Mutating a nanobody against a DUF3368 domain-containing protein

The nanobody covers a patch of helices, a strand and connecting loops on a DUF3368 domain-containing protein from Thermoanaerobacteraceae. This surface mixes phenylalanines and other hydrophobic side chains with lysines, asparagines and acidic residues.

Target sequence: MRKVVANSTPLIILSNINKIKILEQLYGTIYVPFGVFEEVNFAGDFKNYDFIKIVNIKNKEAKQFFPVSLHKGEIEVMILAKEINADLCIIDDYLARKHAKNLGLTVTGTLGVLIKSTENCTMKS

Starting nanobody: QVQLQESGGGLVQAGGSLRLSCAVSGIIVSNNYMYWYRQAPGKQRELVAIIDRDGDTAYADSAKGRFTISRDNTKNTVYLQMDNLKPEDTAVYYCNANRGGSDYWGQGTQVTVSS

Here is the predicted structure of the unmutated complex.
Amino acid sequence: MRKVVANSTPLIILSNINKIKILEQLYGTIYVPFGVFEEVNFAGDFKNYDFIKIVNIKNKEAKQFFPVSLHKGEIEVMILAKEINADLCIIDDYLARKHAKNLGLTVTGTLGVLIKSTENCTMKS
Amino acid sequence: QVQLQESGGGLVQAGGSLRLSCAVSGIIVSNNYMYWYRQAPGKQRELVAIIDRDGDTAYADSAKGRFTISRDNTKNTVYLQMDNLKPEDTAVYYCNANRGGSDYWGQGTQVTVSS
């Protein structure tokens, strides 16, 4: 089972276009840090999606080693991804993606998720 | 019909403890994410704790290490054990569930922590 961590923006975008369930189809369980869930709770009913697992990060001390230009949610995504040895992070912000890659994390964005969903559908023909 | 009813609030001195209960009918607590929120006067409602269907928990930074969410599936009840209470924990505490796109809220229970 792939371990996938998602940031706020991909969740909001996919929900707004009624495509959030492709995350379950592609990846199964989506791990979301508590800080990210707090952000998205105002934007939609993400509580309805049982494939979204909300978790606390354990290593809060690691936050102080991240650039001040990164938002709390983005920092939590990267910390959680390291803690669970995530196979993929879904992050749209350019600076956050760049930092995640420098940490050795595998990253995609919302557009990459959508492209992957069409490839998966075509291959299952 | 889904009903959530909180109890266990009250007045307590700083450093004290309270256990909140949320009796649930119309849904099975172990089949749903269950939540505790709180709202202090003049502030927005904020998420405090989550228990998922697997029984895994997550907490706001302000609650972590002091509060424990749990459930009793035979009583269909969710709990919030609150230890080492501080005056800033003073709020109305709400139990919450979401099913089929509908939010269900309890009436709330007042917690007041005096210094």

All structures and binding changes here are computed predictions, not measurements. Residues are numbered sequentially along each chain, not by an antibody scheme. Each step mutates the baseline, the best design so far.

At the start, the binder's CDR2 loop lies along target residues K53 to N56, its framework meets target F34, F37 and N41, and its CDR1 and CDR3 loops reach target K47.

1. S102H replaces a CDR3 serine that has no stable contact with the target. Computationally, the binder carrying it binds comparably to the baseline, so the serine stays. The histidine finds no lasting partner either, which probably explains the lack of change.

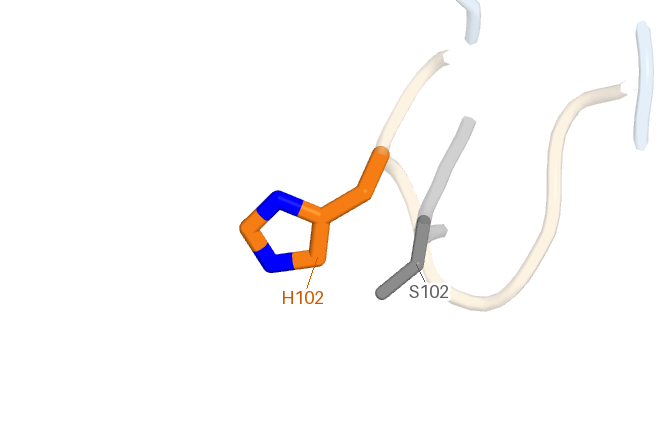
S102H, with the old side chain in gray and the new in orange; target residues, blue in close-ups, are too distant to appear here. The close-ups each come from a single predicted structure, whose polar contacts are dashed; the text goes by what most predictions agree on, which may be fewer bonds.

2. R53K/N98G changes a CDR2 arginine that forms a salt bridge with target D50, and a CDR3 asparagine that lies against target K47 and hydrogen-bonds to N48. When the pair is modeled, the complex is stabilized, and this becomes the baseline. The lysine touches D50 without the salt bridge, and the glycine only grazes N48. Binder Y37 gains target F42, while binder D61 pairs with target K63 but nears the like-charged E76. A small shift in seating may outweigh the lost bonds, though neither mutation can be credited alone.

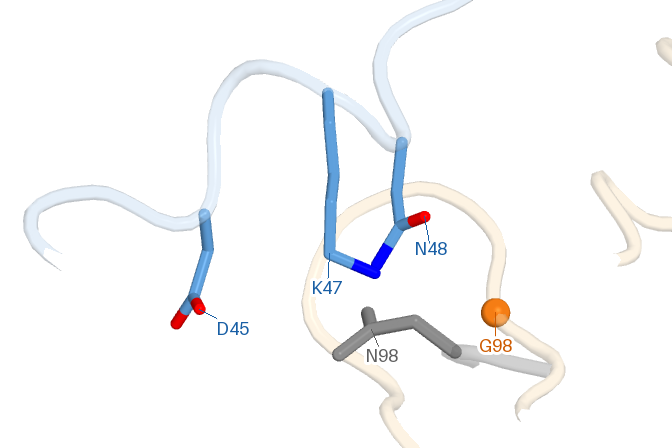
N98G beside target D45, K47 and N48.

3. I50Y/T57Q/G98R alters a CDR2 isoleucine resting on target F34 and I54, along with residues that brush target N56 and N48. With these installed, the nanobody is predicted to be a far inferior binder, and the baseline stands. No reliable bound arrangement emerges, so contacts cannot explain the result, although crowding by larger side chains is plausible.

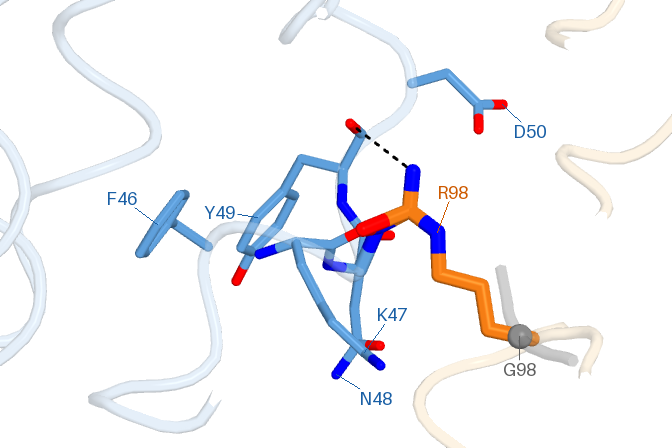
G98R beside the target stretch from F46 to D50.

4. A58G removes a CDR2 methyl group that sits against target F34 and V55. Computationally, this binder compares very unfavorably with the baseline and is dropped. Its placement on the target is uncertain. Glycine may leave a hydrophobic gap and loosen the backbone.

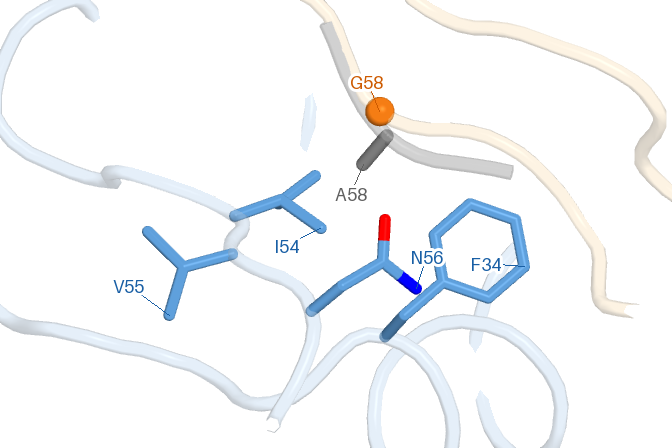
A58G with target F34, I54, V55 and N56.

5. Y35G/G100R removes a CDR1 tyrosine that lies on target K47 and hydrogen-bonds to its backbone and to N48. It also replaces a CDR3 glycine bonded to N48, backbone to backbone. When the pair is modeled, the complex is destabilized, so neither is kept. Binder G35 has no stable contact, R100 only skims N48, and binder I50 loses target F34. The missing ring and hydrogen bonds are likely costs.

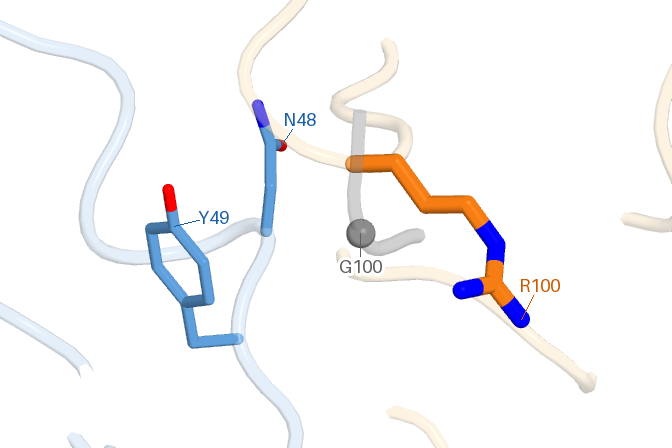
G100R near target N48 and Y49.

6. K53N shortens the binder's CDR2 lysine, which leans on target D50. With it installed, the nanobody is expected to be a far inferior binder, and the lysine stays. Asparagine hardly reaches D50, and binder Y37 and W105 both lose target F42, although binder Y33 gains target I54. A long, positive side chain, whether lysine or the original arginine, seems to suit this acidic neighbor.

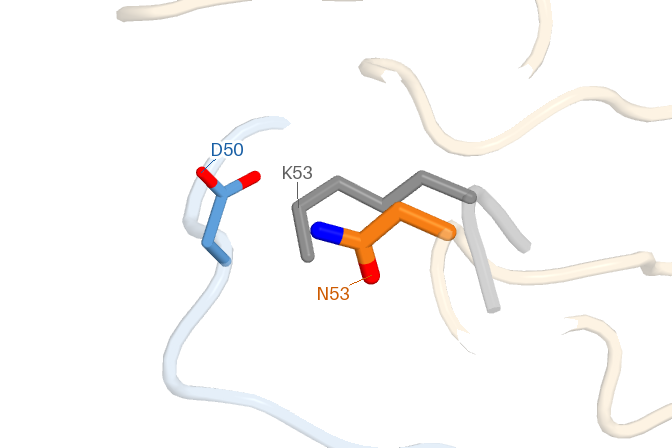
Binder mutation K53N beside target D50.

7. Y35A/A58F trims the tyrosine bonded to target K47 and N48 and enlarges the alanine on target F34 and V55. Computed binding is much less favorable than the baseline's, and both are discarded. The phenylalanine spreads across target F34 and I54 to N56, but binder I50 loses F34 and I54, binder K53 leaves target D50, and A35 holds nothing steadily. The new ring may displace its neighbors, compounding the loss of the tyrosine.

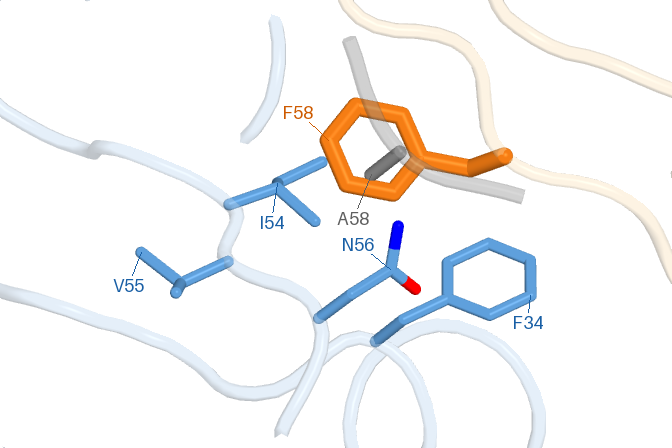
A58F with target F34, I54, V55 and N56.

8. I50W puts a large indole in place of the isoleucine on target F34 and I54. When it is modeled, the complex is greatly destabilized, so isoleucine remains. Tryptophan touches the same residues, and binder L47 gains target F42. However, binder A58 leaves target V55, binder D56 stops resting on target K53, and binder D61 loses its salt bridge to target K63. The extra bulk probably pries the nearby interface apart.

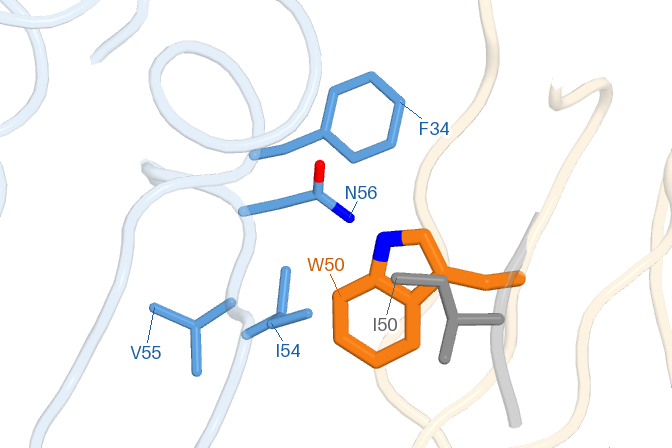
I50W with target F34, I54, V55 and N56.

9. Y35M/I50N/G98F changes the tyrosine on target K47, the isoleucine on target F34 and I54, and the glycine near target N48. With these installed, the nanobody is predicted to be a much poorer binder and is set aside. No dependable complex is obtained. A polar asparagine would be a poor match for the hydrophobic patch, but its effect cannot be separated from the others.

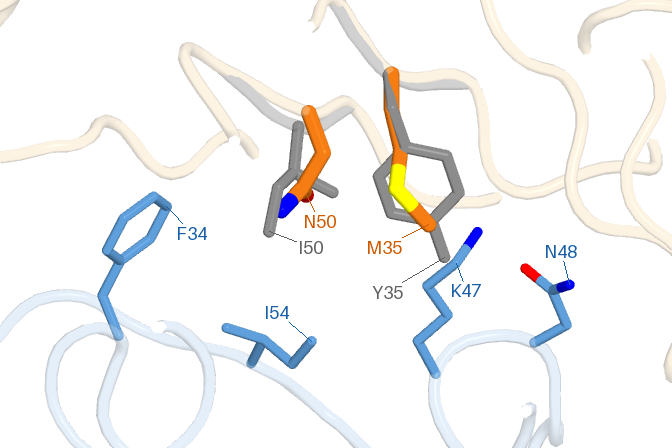
I50N and Y35M, overlaid on the earlier design's pose, with target F34, K47, N48 and I54.

10. Y35H/Y59N replaces the tyrosine bonded to target K47 and N48, and a CDR2 tyrosine whose backbone bonds to target N56. Computationally, this variant binds less favorably than the baseline and is not kept. Binder N59 preserves the backbone bond, which needs no particular side chain. H35 still touches K47 but lacks the tyrosine's hydrogen bonds, while binder N96 loses its bond to K47 and binder W105 leaves target F42. New contacts from binder Y33 and A58 apparently do not compensate.

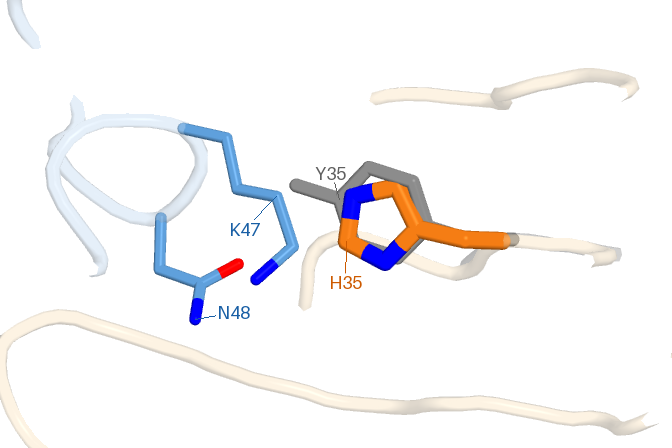
Y35H beside target K47 and N48.

11. A58I puts a branched side chain where alanine meets target F34 and V55. When it is modeled, the complex is strongly destabilized, and alanine stays. Isoleucine adds target I54, but binder I50 loses F34, binder D56 no longer rests on target K53, and binder Y59 loses its backbone bond to target N56. Taken with step 4, this suggests a space that fits a methyl group and little more.

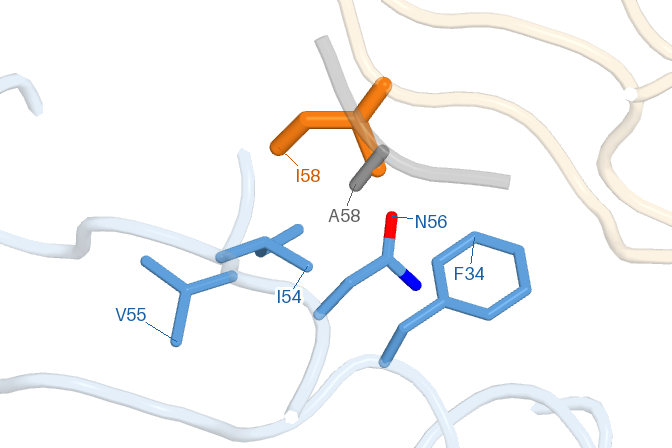
A58I with target F34, I54, V55 and N56.

12. K53S/T57V/G98I changes the binder lysine on target D50 and the residues lightly touching target N56 and N48. With these installed, the nanobody is expected to be far inferior, leaving the baseline unchanged. Its position is too uncertain for contacts to be read. Shortening the lysine may contribute, as in step 6.

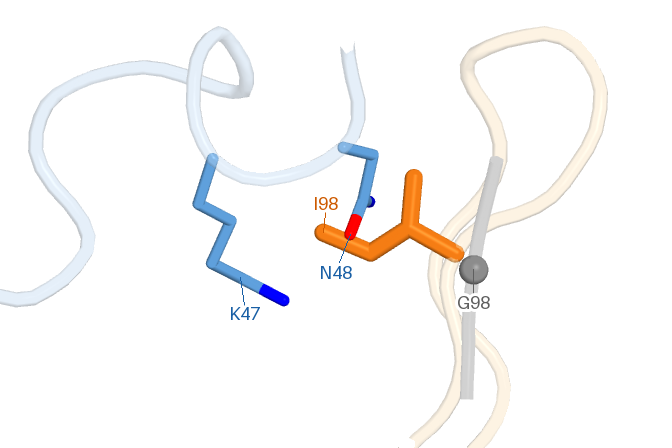
G98I, overlaid on the earlier design's pose, with target K47 and N48.

13. Y33T/T57R/S102H replaces a CDR1 tyrosine that now lies on target N48 and Y49 and hydrogen-bonds to D50, a threonine grazing target N56, and a serine whose backbone now bonds to N48. When the set is modeled, the complex is stabilized, giving a new baseline. Binder T33 and R57 make no lasting contact, and H102 only brushes N48. Binder Y37 also loses target F42, and binder D61 loses salt bridges to target K63 and K72. The contacts do not explain the gain, and no single mutation can claim it.

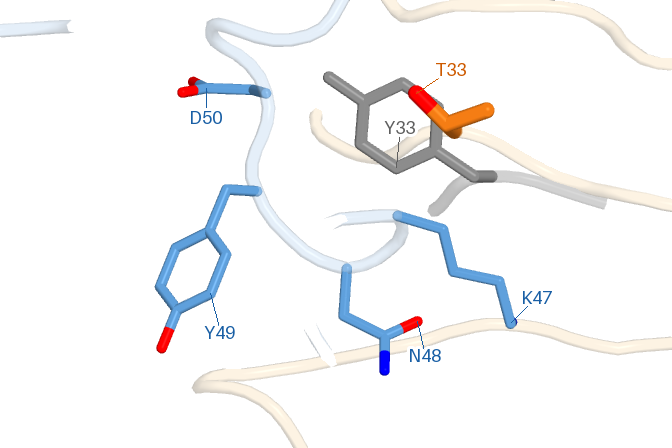
Y33T with target K47, N48, Y49 and D50.

14. R99F replaces a CDR3 arginine that scarcely reaches target N48. Computationally, the binder carrying it binds more favorably and becomes the baseline. The F99 backbone hydrogen-bonds to N48. Binder Y37 regains target F42 and both touches and bonds to target K47, while binder Y35 loses its bond to the K47 backbone. Since F99 engages through its backbone, the benefit may come from reshaping the loop or from removing a positive charge near K47.

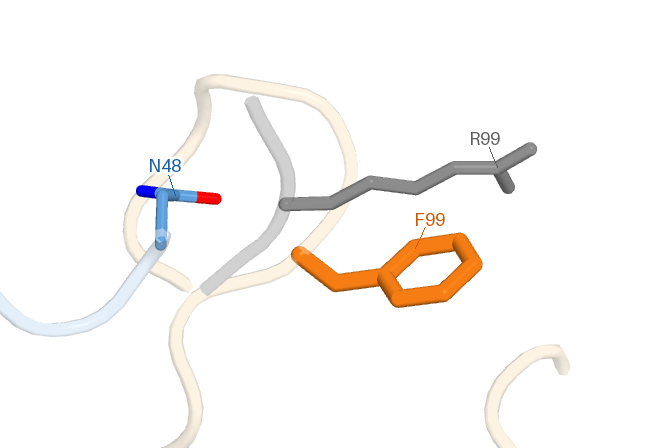
R99F beside target N48.

15. Y35M/G98L changes the tyrosine now resting on target F37 and K47, and the glycine skimming target K47 and N48. With both installed, the nanobody is predicted to be a far inferior binder and is dropped. Methionine keeps only F37. Leucine settles on K47 and N48, but binder Y37 loses its hold on K47 and F42. Despite gains at binder I50, D56 and D61, disturbing the tyrosines around K47 appears too costly.

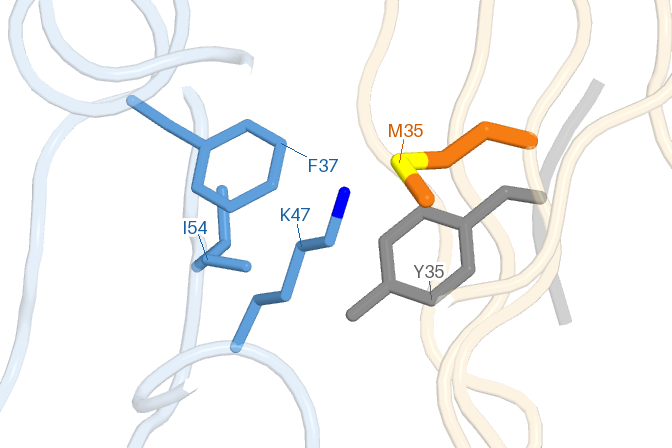
Y35M with target F37, K47 and I54.

16. D56P/G101L replaces a CDR2 aspartate salt-bridged to target K53 and a CDR3 glycine whose backbone bonds to target N48. When the pair is modeled, the complex is severely destabilized, and the baseline holds. There is no trustworthy structure to inspect. Proline removes the charge, and both mutations restrict the backbone, which could distort the loops.

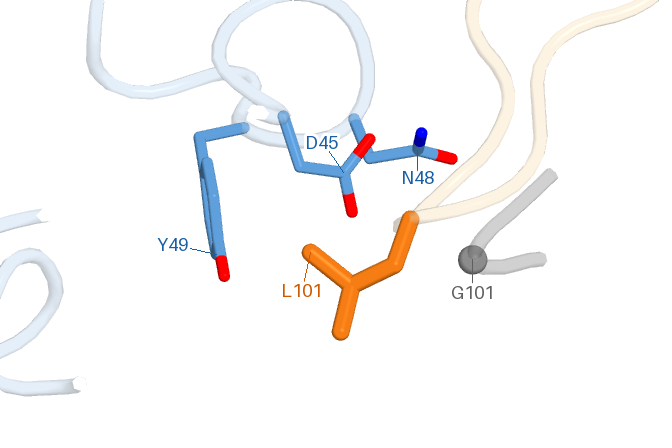
G101L, overlaid on the earlier design's pose, with target D45, N48 and Y49.

17. D56L/A58S/F99R changes the aspartate paired with target K53, the alanine on target F34 and V55, and the phenylalanine whose backbone bonds to target N48. Computed binding is far less favorable than the baseline's, so none is adopted. Leucine touches V55, and serine keeps alanine's contacts while adding hydrogen bonds to the target backbone at I54 and N56. Yet the salt bridge disappears, R99 only grazes N48, and binder Y37 and N96 lose packing against target K47. These losses, which partly reverse step 14, probably outweigh the new bonds.

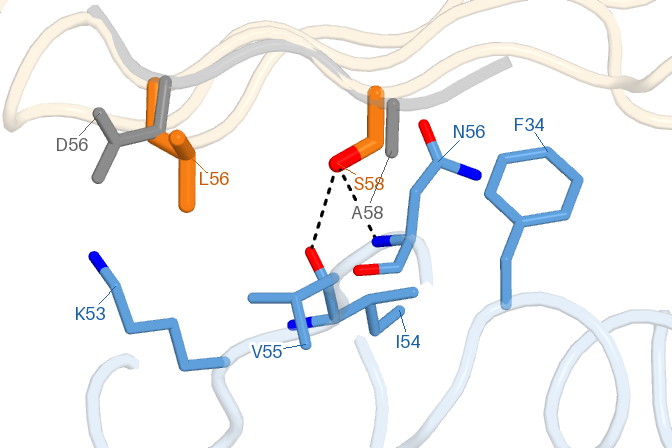
A58S and D56L with target F34 and K53 to N56.

18. N96L/D103L replaces CDR3 residues that hold target K47, the asparagine by a hydrogen bond and the aspartate by a salt bridge. With both installed, the nanobody is expected to be a much weaker binder and is rejected. The model cannot place it reliably. Leucine offers neither interaction, so the lysine's charged tip probably loses important partners.

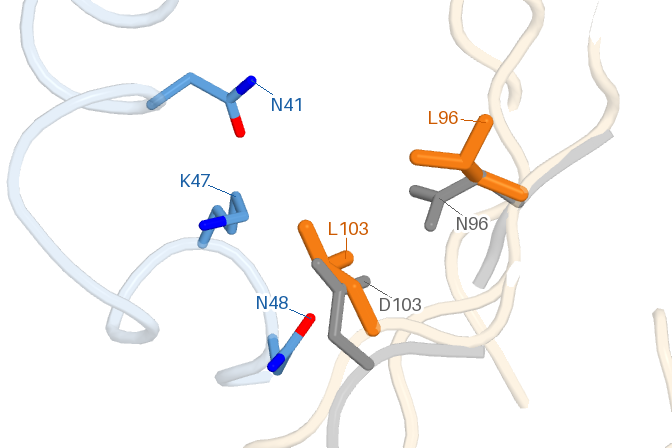
D103L and N96L with target N41, K47 and N48.

The best design overall is the baseline from step 14, which carries Y33T/R53K/T57R/N98G/R99F/S102H. It is predicted to bind far better than the starting nanobody, and its interface is modeled with confidence.

Final nanobody: QVQLQESGGGLVQAGGSLRLSCAVSGIIVSNNTMYWYRQAPGKQRELVAIIDKDGDRAYADSAKGRFTISRDNTKNTVYLQMDNLKPEDTAVYYCNAGFGGHDYWGQGTQVTVSS

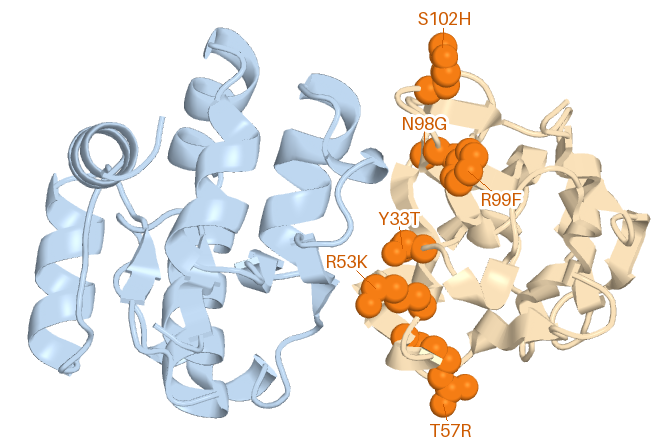
The whole final complex, with the target in pale blue, the binder in pale orange and side chains that differ from the start as orange spheres.

The predictions favor a binder that surrounds target K47 with aromatic and polar groups: tyrosines at binder positions 35 and 37, asparagine at 96 and aspartate at 103. Every variant lacking Y35 fares worse, though each also carries other mutations. Target N48 is held by the CDR3 backbone from 99 to 102, with phenylalanine preferred over arginine at 99. Combinations that put a bulky residue at binder position 98 all fare poorly.

On the hydrophobic patch of target F34, I54 and V55, the predictions favor a close fit from binder I50 and A58. Nearby, binder L47 and A60 add cover for target F34, and binder Y37 and W105 meet target F42. Charges are best matched, with binder aspartates 52, 54 and 56 facing target K53, and a long, positive residue at binder position 53 beside target D50. The changes to avoid are extra bulk at binder positions 50 and 58, glycine at 58, a short side chain at 53, and hydrophobic replacements for the polar partners of target K47 and K53.